# Reshaping a nanobody against a BolA family protein

The target was a BolA family transcriptional regulator from Betaproteobacteria, possibly a single domain of it. Its binding site spanned a helix, a loop and a neighbouring strand. The binder was a nanobody, numbered here sequentially along its chain, as is the target. All structures and outcomes came from a structural model, so they are plausible predictions that remain unverified.

Target sequence: MRKLAVGSELEARLSANFPGAQIDLIDESHLHAGHAGAKAGGAHFRLRIVHSSFAGLSRVARHRLVYDAVSDWMPQRIHALSVQALSPEE

Starting nanobody: EVQLVESGGGLVQTGDSLRLSCAASGSTSGILLTAWFRQAPGKQRELVARVWSGGSPEYADFAKVRFTISRDTAKQTVYLQMSSLRPEDTAVYYCAVMDDSGFYWGQGTQVTVSS

The target's helix presented Arg59, Val60, His63, Arg64 and Tyr67; its loop, Met74, Pro75, Gln76 and His79; and its strand, Ala80 through Val83. At the start, the nanobody's three binding loops, CDR1 to CDR3, met the helix, CDR3 also reached the strand, and the framework rested against the target's loop. This design served as the current lead until a mutant surpassed it.

## 1. Trp52→Tyr, Ser53→Ile and Ser101→Arg

With the current lead as the baseline, Trp52→Tyr, Ser53→Ile and Ser101→Arg together lowered predicted affinity. In CDR2, Trp52 had lain across the target's Val60, His63, Arg64 and Tyr67, while the two serines made only glancing contacts. The mutant could not be placed reliably. A smaller ring may have covered the helix less well, but no single replacement could be blamed.

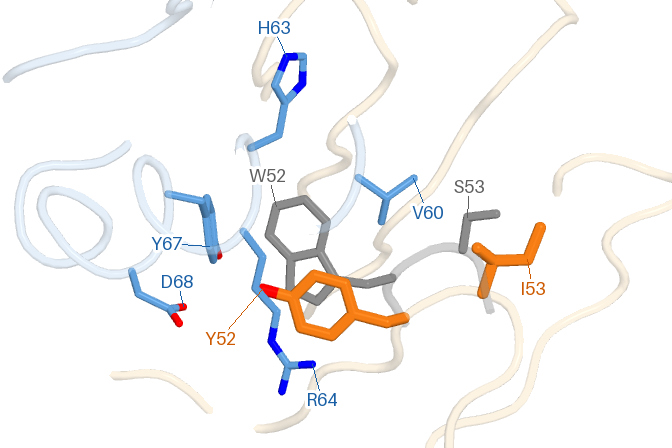
Trp52→Tyr and Ser53→Ile near target Val60, His63, Arg64 and Tyr67, with old side chains gray, new ones orange and target residues blue. In every panel, a dashed line is a polar contact in that particular model; a bond that most other predictions lack is treated as absent in the text.

## 2. Glu58→Ser

Against the current lead, Glu58→Ser was predicted to leave the nanobody a poorer binder. This CDR2 glutamate had formed a salt bridge with the target's Arg64. Serine is short and uncharged, and losing that attraction may explain why no dependable binding arrangement emerged.

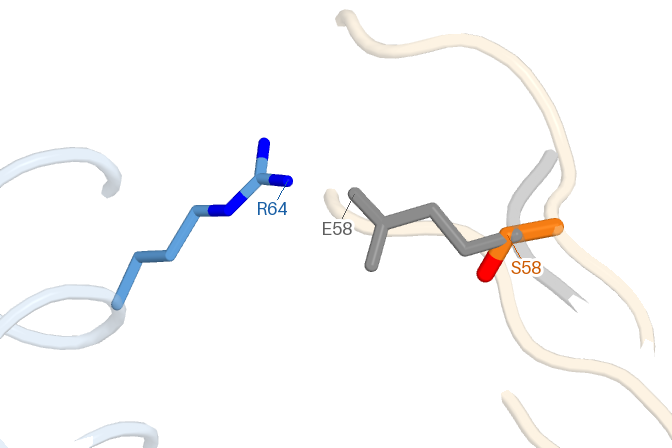
Glu58→Ser beside target Arg64.

## 3. Phe103→Met

The Phe103→Met mutant had a computed affinity similar to the current lead's, and was not adopted. In CDR3, phenylalanine had rested against the target's Tyr67 and Met74; methionine only brushed Met74, His79 and Ala80. Another sizeable hydrophobic side chain apparently sufficed in this arrangement.

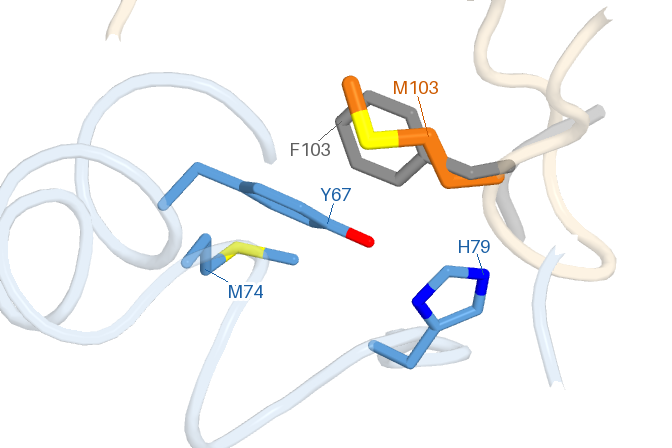
Phe103→Met with target Tyr67, Met74 and His79.

## 4. Asp100→Ala

The Asp100→Ala mutant, built from the current lead, was modelled as the weaker binder. This CDR3 aspartate had made a salt bridge with the target's Arg59 and a hydrogen bond to His63. Alanine's methyl group can do neither, which probably contributed to the uncertain placement of the mutant.

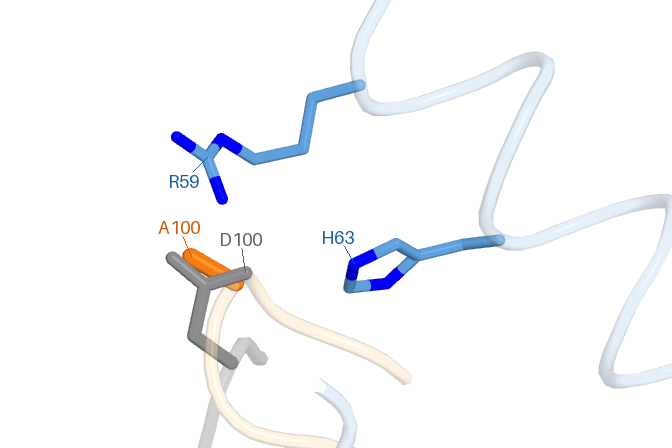
Asp100→Ala near target Arg59 and His63.

## 5. Leu33→Met

For predicted binding, Leu33→Met was harmful. This CDR1 leucine had no consistent contact with the target, yet the methionine mutant found no reliable position. The contacts did not explain the loss.

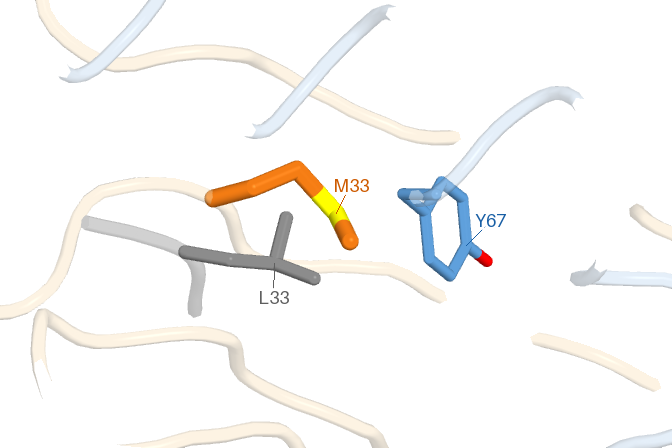
Leu33→Met near target Tyr67.

## 6. Arg50→Lys

Arg50→Lys probably improved binding, the model suggested, and this mutant became the current lead. In CDR2, arginine had formed a salt bridge with the target's Asp68, but also sat close to the positively charged Arg64. Lysine did neither and merely grazed Tyr67, while the binder's Met98 lost its contact with that tyrosine. Relief from repulsion may have outweighed the lost contacts.

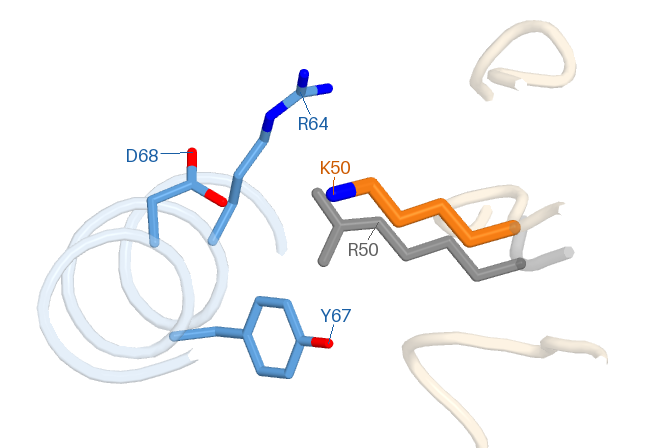
Arg50→Lys among target Arg64, Tyr67 and Asp68.

## 7. Leu33→His, Gly102→Leu and Phe103→Arg

Relative to the current lead, Leu33→His, Gly102→Leu and Phe103→Arg sharply lowered predicted affinity. In that lead, Leu33 and Phe103 both touched the target's Tyr67, Phe103 also met Met74, and Gly102 skimmed the strand. The mutant had no trustworthy placement. Polar groups on a hydrophobic patch, or added bulk beside the strand, could each have been responsible.

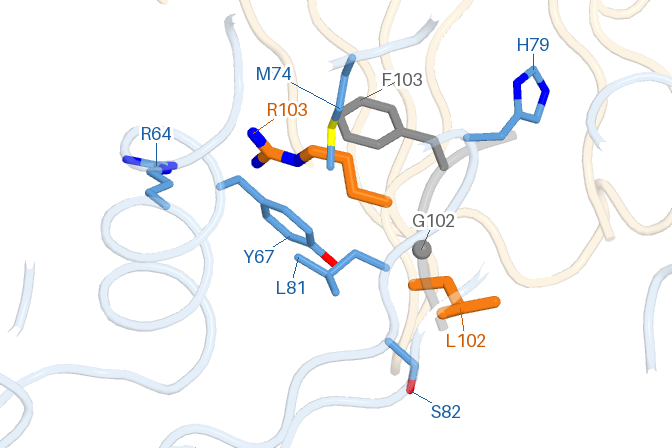
Phe103→Arg and Gly102→Leu near target Tyr67, Met74, Leu81 and Ser82.

## 8. Leu32→Tyr

Leu32→Tyr was predicted to make a much poorer binder than the current lead. The CDR1 leucine had nestled against the target's Val60 and His63, and with tyrosine the model could not settle on a complex. The larger ring may not have fitted with the surrounding residues as they stood.

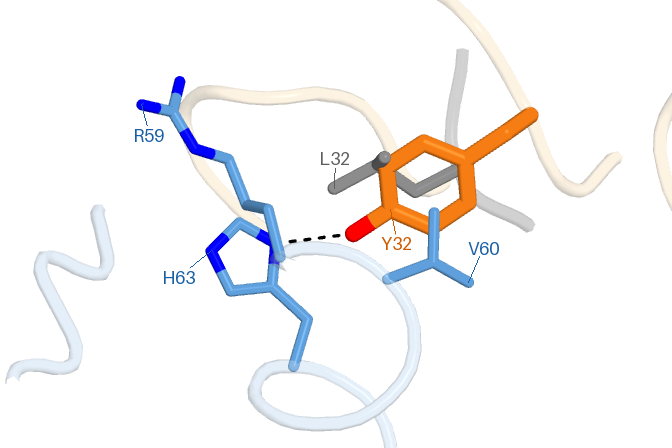
Leu32→Tyr beside target Arg59, Val60 and His63.

## 9. Leu32→Tyr, Ser53→His and Asp100→Asn

The mutant combining Leu32→Tyr, Ser53→His and Asp100→Asn had a far higher computed affinity and became the current lead. The nanobody shifted on the target. Tyr32 now lay against the target's Val60 and hydrogen-bonded to His63. Asn100 gave up the salt bridge but stayed against Arg59, with a backbone hydrogen bond to it, and His53 made no lasting contact.

In the framework, Glu1 gained contacts with the target's His32 and His44, and Gln39 took over from Arg45 in bonding to Gln76. Tyrosine had been damaging alone, so its value evidently depended on the accompanying replacements, perhaps through the shift.

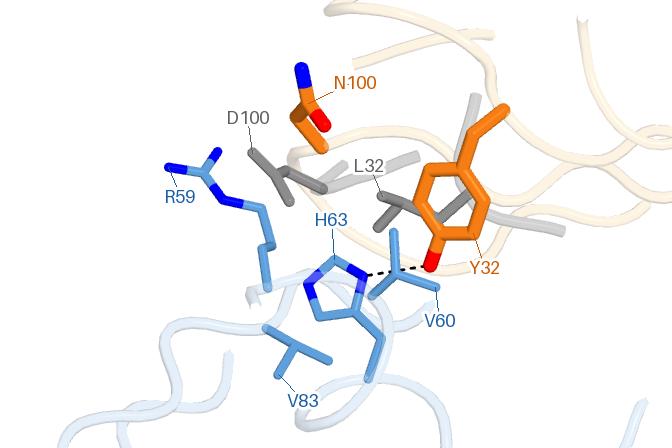
Asp100→Asn and Leu32→Tyr with target Arg59, Val60, His63 and Val83.

## 10. Tyr32→Ile, Asp99→His and Asn100→Tyr

Built from the current lead, the mutant with Tyr32→Ile, Asp99→His and Asn100→Tyr was modelled as much the weaker binder. It could not be positioned with confidence. Isoleucine lacked the hydroxyl for bonding to the target's His63, and bulky rings replaced Asp99, which had skimmed His63, and Asn100, which had met Arg59. Their separate effects were unknown.

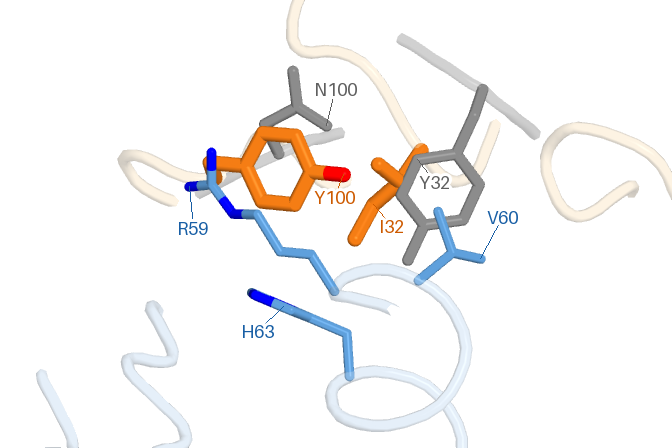
Asn100→Tyr and Tyr32→Ile near target Arg59, Val60 and His63.

## 11. Phe103→Thr

For predicted binding, Phe103→Thr was very harmful. Since the shift, Phe103 had occupied a largely hydrophobic pocket lined by the target's His63, Tyr67, Met74, Leu81 and Val83, with its backbone bonded to that of Leu81. Small, polar threonine presumably could not fill this space, and no convincing complex emerged.

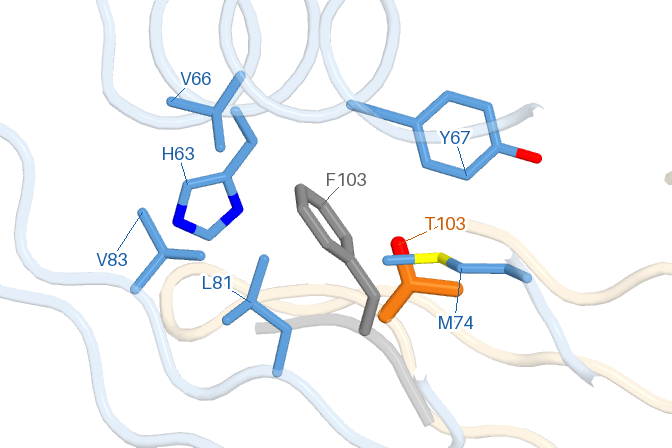
Phe103→Thr, laid onto the earlier design's pose, among target His63, Val66, Tyr67, Met74, Leu81 and Val83.

## 12. Asn100→Asp

Asn100→Asp probably impaired binding severely, according to the model. Asparagine had lain against the target's Arg59, and restoring aspartate left the placement uncertain, although an acid would seem a natural partner for arginine. This single reversal showed that the earlier predicted gain needed Asn100, without revealing why.

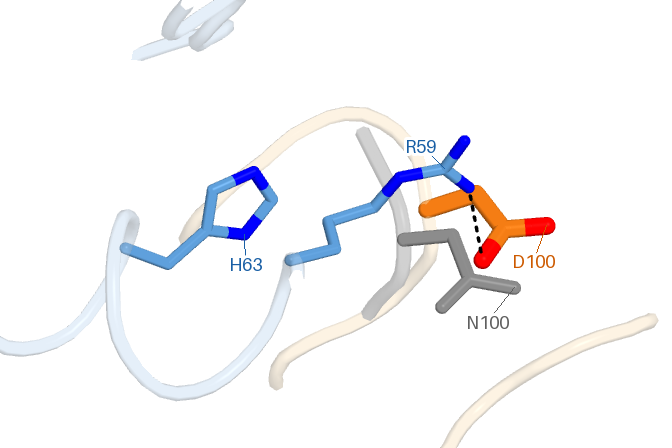
Asn100→Asp beside target Arg59 and His63.

## 13. Met98→Val

Taking the current lead as the baseline, Met98→Val greatly lowered predicted affinity. In CDR3, methionine had touched the target's Tyr67; valine touched both Tyr67 and His63. Elsewhere, the binder's Glu1 lost its contacts and Trp52 moved from the target's Val60 to Arg64. The short, branched side chain may have reseated the nanobody unfavorably despite adding local contact.

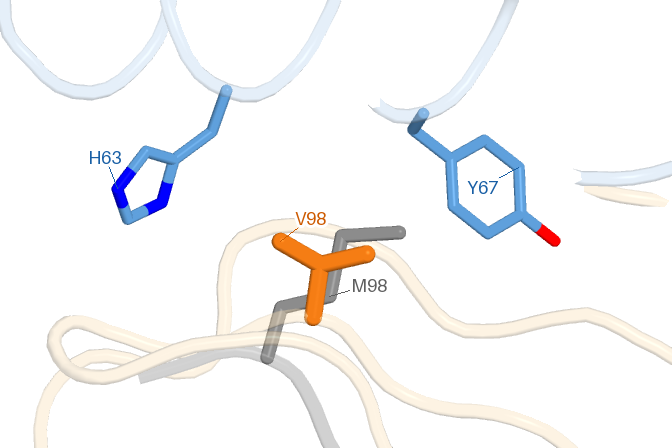
Met98→Val with target His63 and Tyr67.

## 14. Tyr32→Leu, Asn100→Asp and Ser101→Arg

Against the current lead, Tyr32→Leu, Asn100→Asp and Ser101→Arg were predicted to leave a far poorer binder. The nanobody shifted and recovered several older contacts, including the salt bridge from Asp100 to the target's Arg59. However, Leu32 could not hydrogen-bond to the target's His63, and Arg101 lost the backbone bonds that serine had made to Ser82 and Val83, which Asp100 took over. The binder's Glu1 and Gln39 also lost their partners. The older arrangement seemed less favorable, though the replacements could not be judged separately.

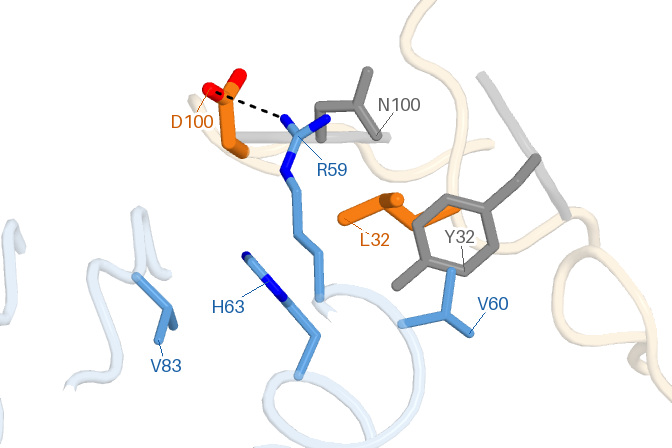
Asn100→Asp and Tyr32→Leu near target Arg59, Val60, His63 and Val83.

## 15. Asp99→Ser

The Asp99→Ser mutant had a higher computed affinity and became the current lead. Both side chains at this CDR3 position only grazed the target's His63, and the binder's Glu1 lost its hydrogen bond to the target's His44. These contacts did not account for the gain. Removing a charge with no salt-bridge partner on the target might have made it easier to shed water on binding.

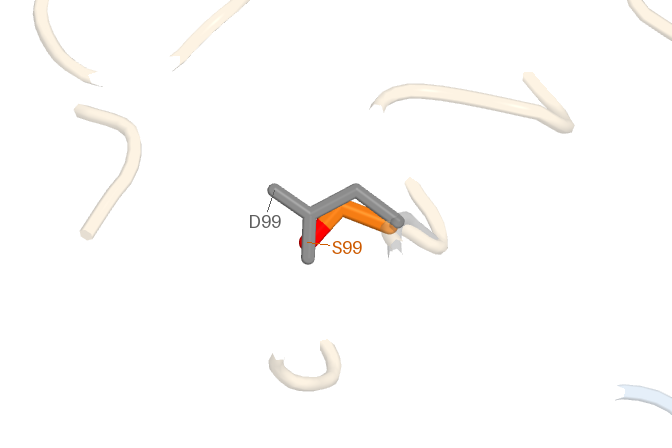
Asp99→Ser, with no target residue close enough to be drawn.

## 16. Phe103→Tyr

The Phe103→Tyr mutant, made from the current lead, was modelled as a much weaker binder. Tyrosine kept the pocket contacts, which by now included the target's Val66, and added hydrogen bonds to the backbone of His63 and Tyr67. Those bonds may not have repaid the cost of burying a hydroxyl in snug, hydrophobic surroundings.

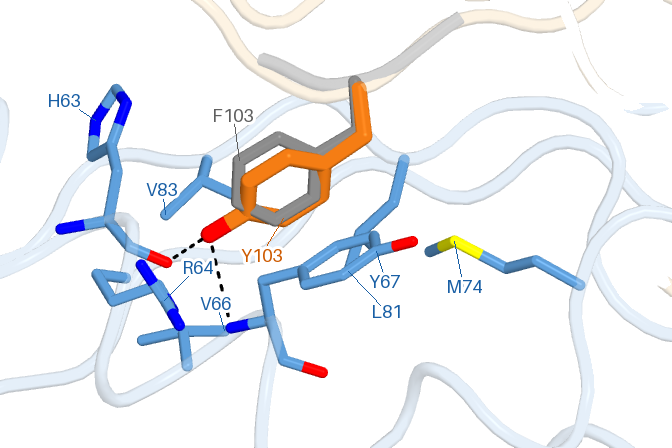
Phe103→Tyr among target His63, Val66, Tyr67, Met74, Leu81 and Val83.

## 17. Tyr32→Trp

For predicted binding, Tyr32→Trp was strongly harmful. Tryptophan lay against the target's Val60 and His63 but lost tyrosine's hydrogen bond to the histidine. In this arrangement, a well-placed hydroxyl seemed to matter more than a larger aromatic surface.

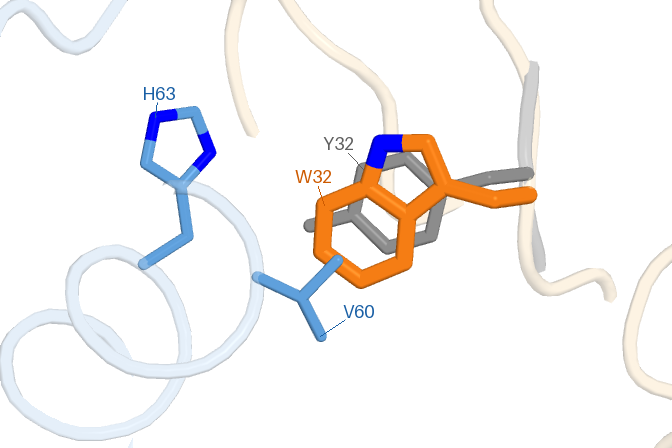
Tyr32→Trp beside target Val60 and His63.

## 18. Asn100→Asp

Asn100→Asp, now alongside Ser99, probably impaired binding in the model. Aspartate stayed against the target's Arg59 and turned asparagine's hydrogen bond into a salt bridge. The contacts alone did not explain the loss, although a charged group is costlier to strip of water than a neutral amide.

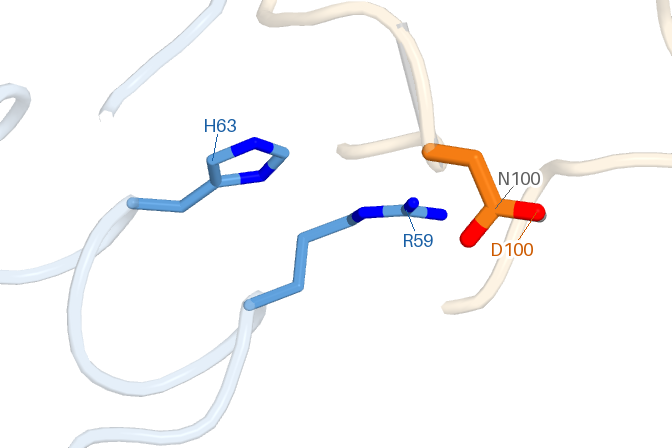
Asn100→Asp with target Arg59 and His63.

## 19. Asn100→Leu

With the current lead as the baseline, Asn100→Leu greatly lowered predicted affinity. Leucine lost the contact and hydrogen bond with the target's Arg59 and only brushed His63 and Val83, while the binder's Trp52 came away from Val60. Since leucine is close to asparagine in size, the missing polar group was the likely cause.

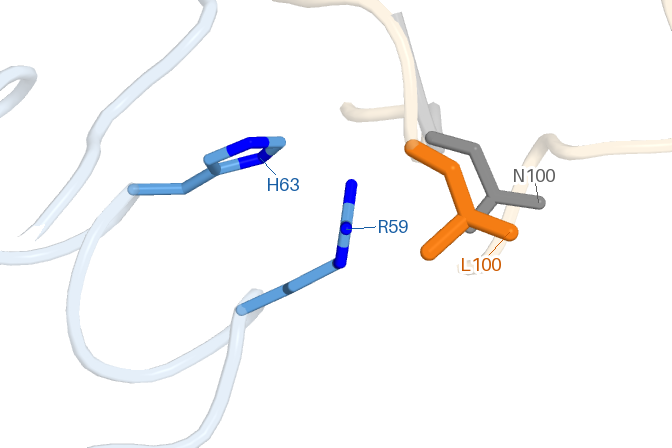
Asn100→Leu near target Arg59 and His63.

## What this target wants from a binder

The best design was mutant 15, which carried Leu32→Tyr, Arg50→Lys, Ser53→His, Asp99→Ser and Asp100→Asn. It was predicted to bind far better than the starting nanobody, with a confidently modelled interface.

Final nanobody: EVQLVESGGGLVQTGDSLRLSCAASGSTSGIYLTAWFRQAPGKQRELVAKVWHGGSPEYADFAKVRFTISRDTAKQTVYLQMSSLRPEDTAVYYCAVMSNSGFYWGQGTQVTVSS

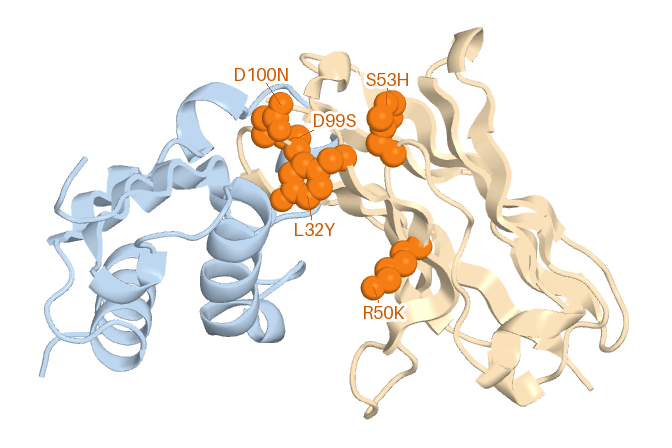
The whole final complex, with the target pale blue, the binder pale orange and the side chains that differ from the start as orange spheres.

The predictions favored an interface centred on CDR3. Binder position 103 needed a sizeable nonpolar side chain, with phenylalanine filling the pocket between the target's helix, loop and strand. The backbones of the binder's Ser101, Phe103 and Trp105 bonded along the target from His79 to Val83, while framework residues Gln39, Arg45 and Tyr94 held the target's loop.

Along the helix, the model preferred binder Tyr32 hydrogen-bonding to the target's His63, provided the neutral amide of Asn100 faced Arg59. It also favored methionine at binder position 98 against the target's Tyr67, serine at 99, and lysine over arginine at 50. Leu33, Trp52 and Glu58 appeared worth keeping in the binder, on less direct or earlier evidence, and the contribution of His53 was never isolated.

In the final arrangement, the predictions argued against polar side chains at binder position 103, an acid or a hydrophobe at 100, tryptophan at 32 and valine at 98. An added hydrogen bond or salt bridge was no guarantee of a predicted gain; each side chain had to suit both its neighbours and the way the nanobody sat on the target.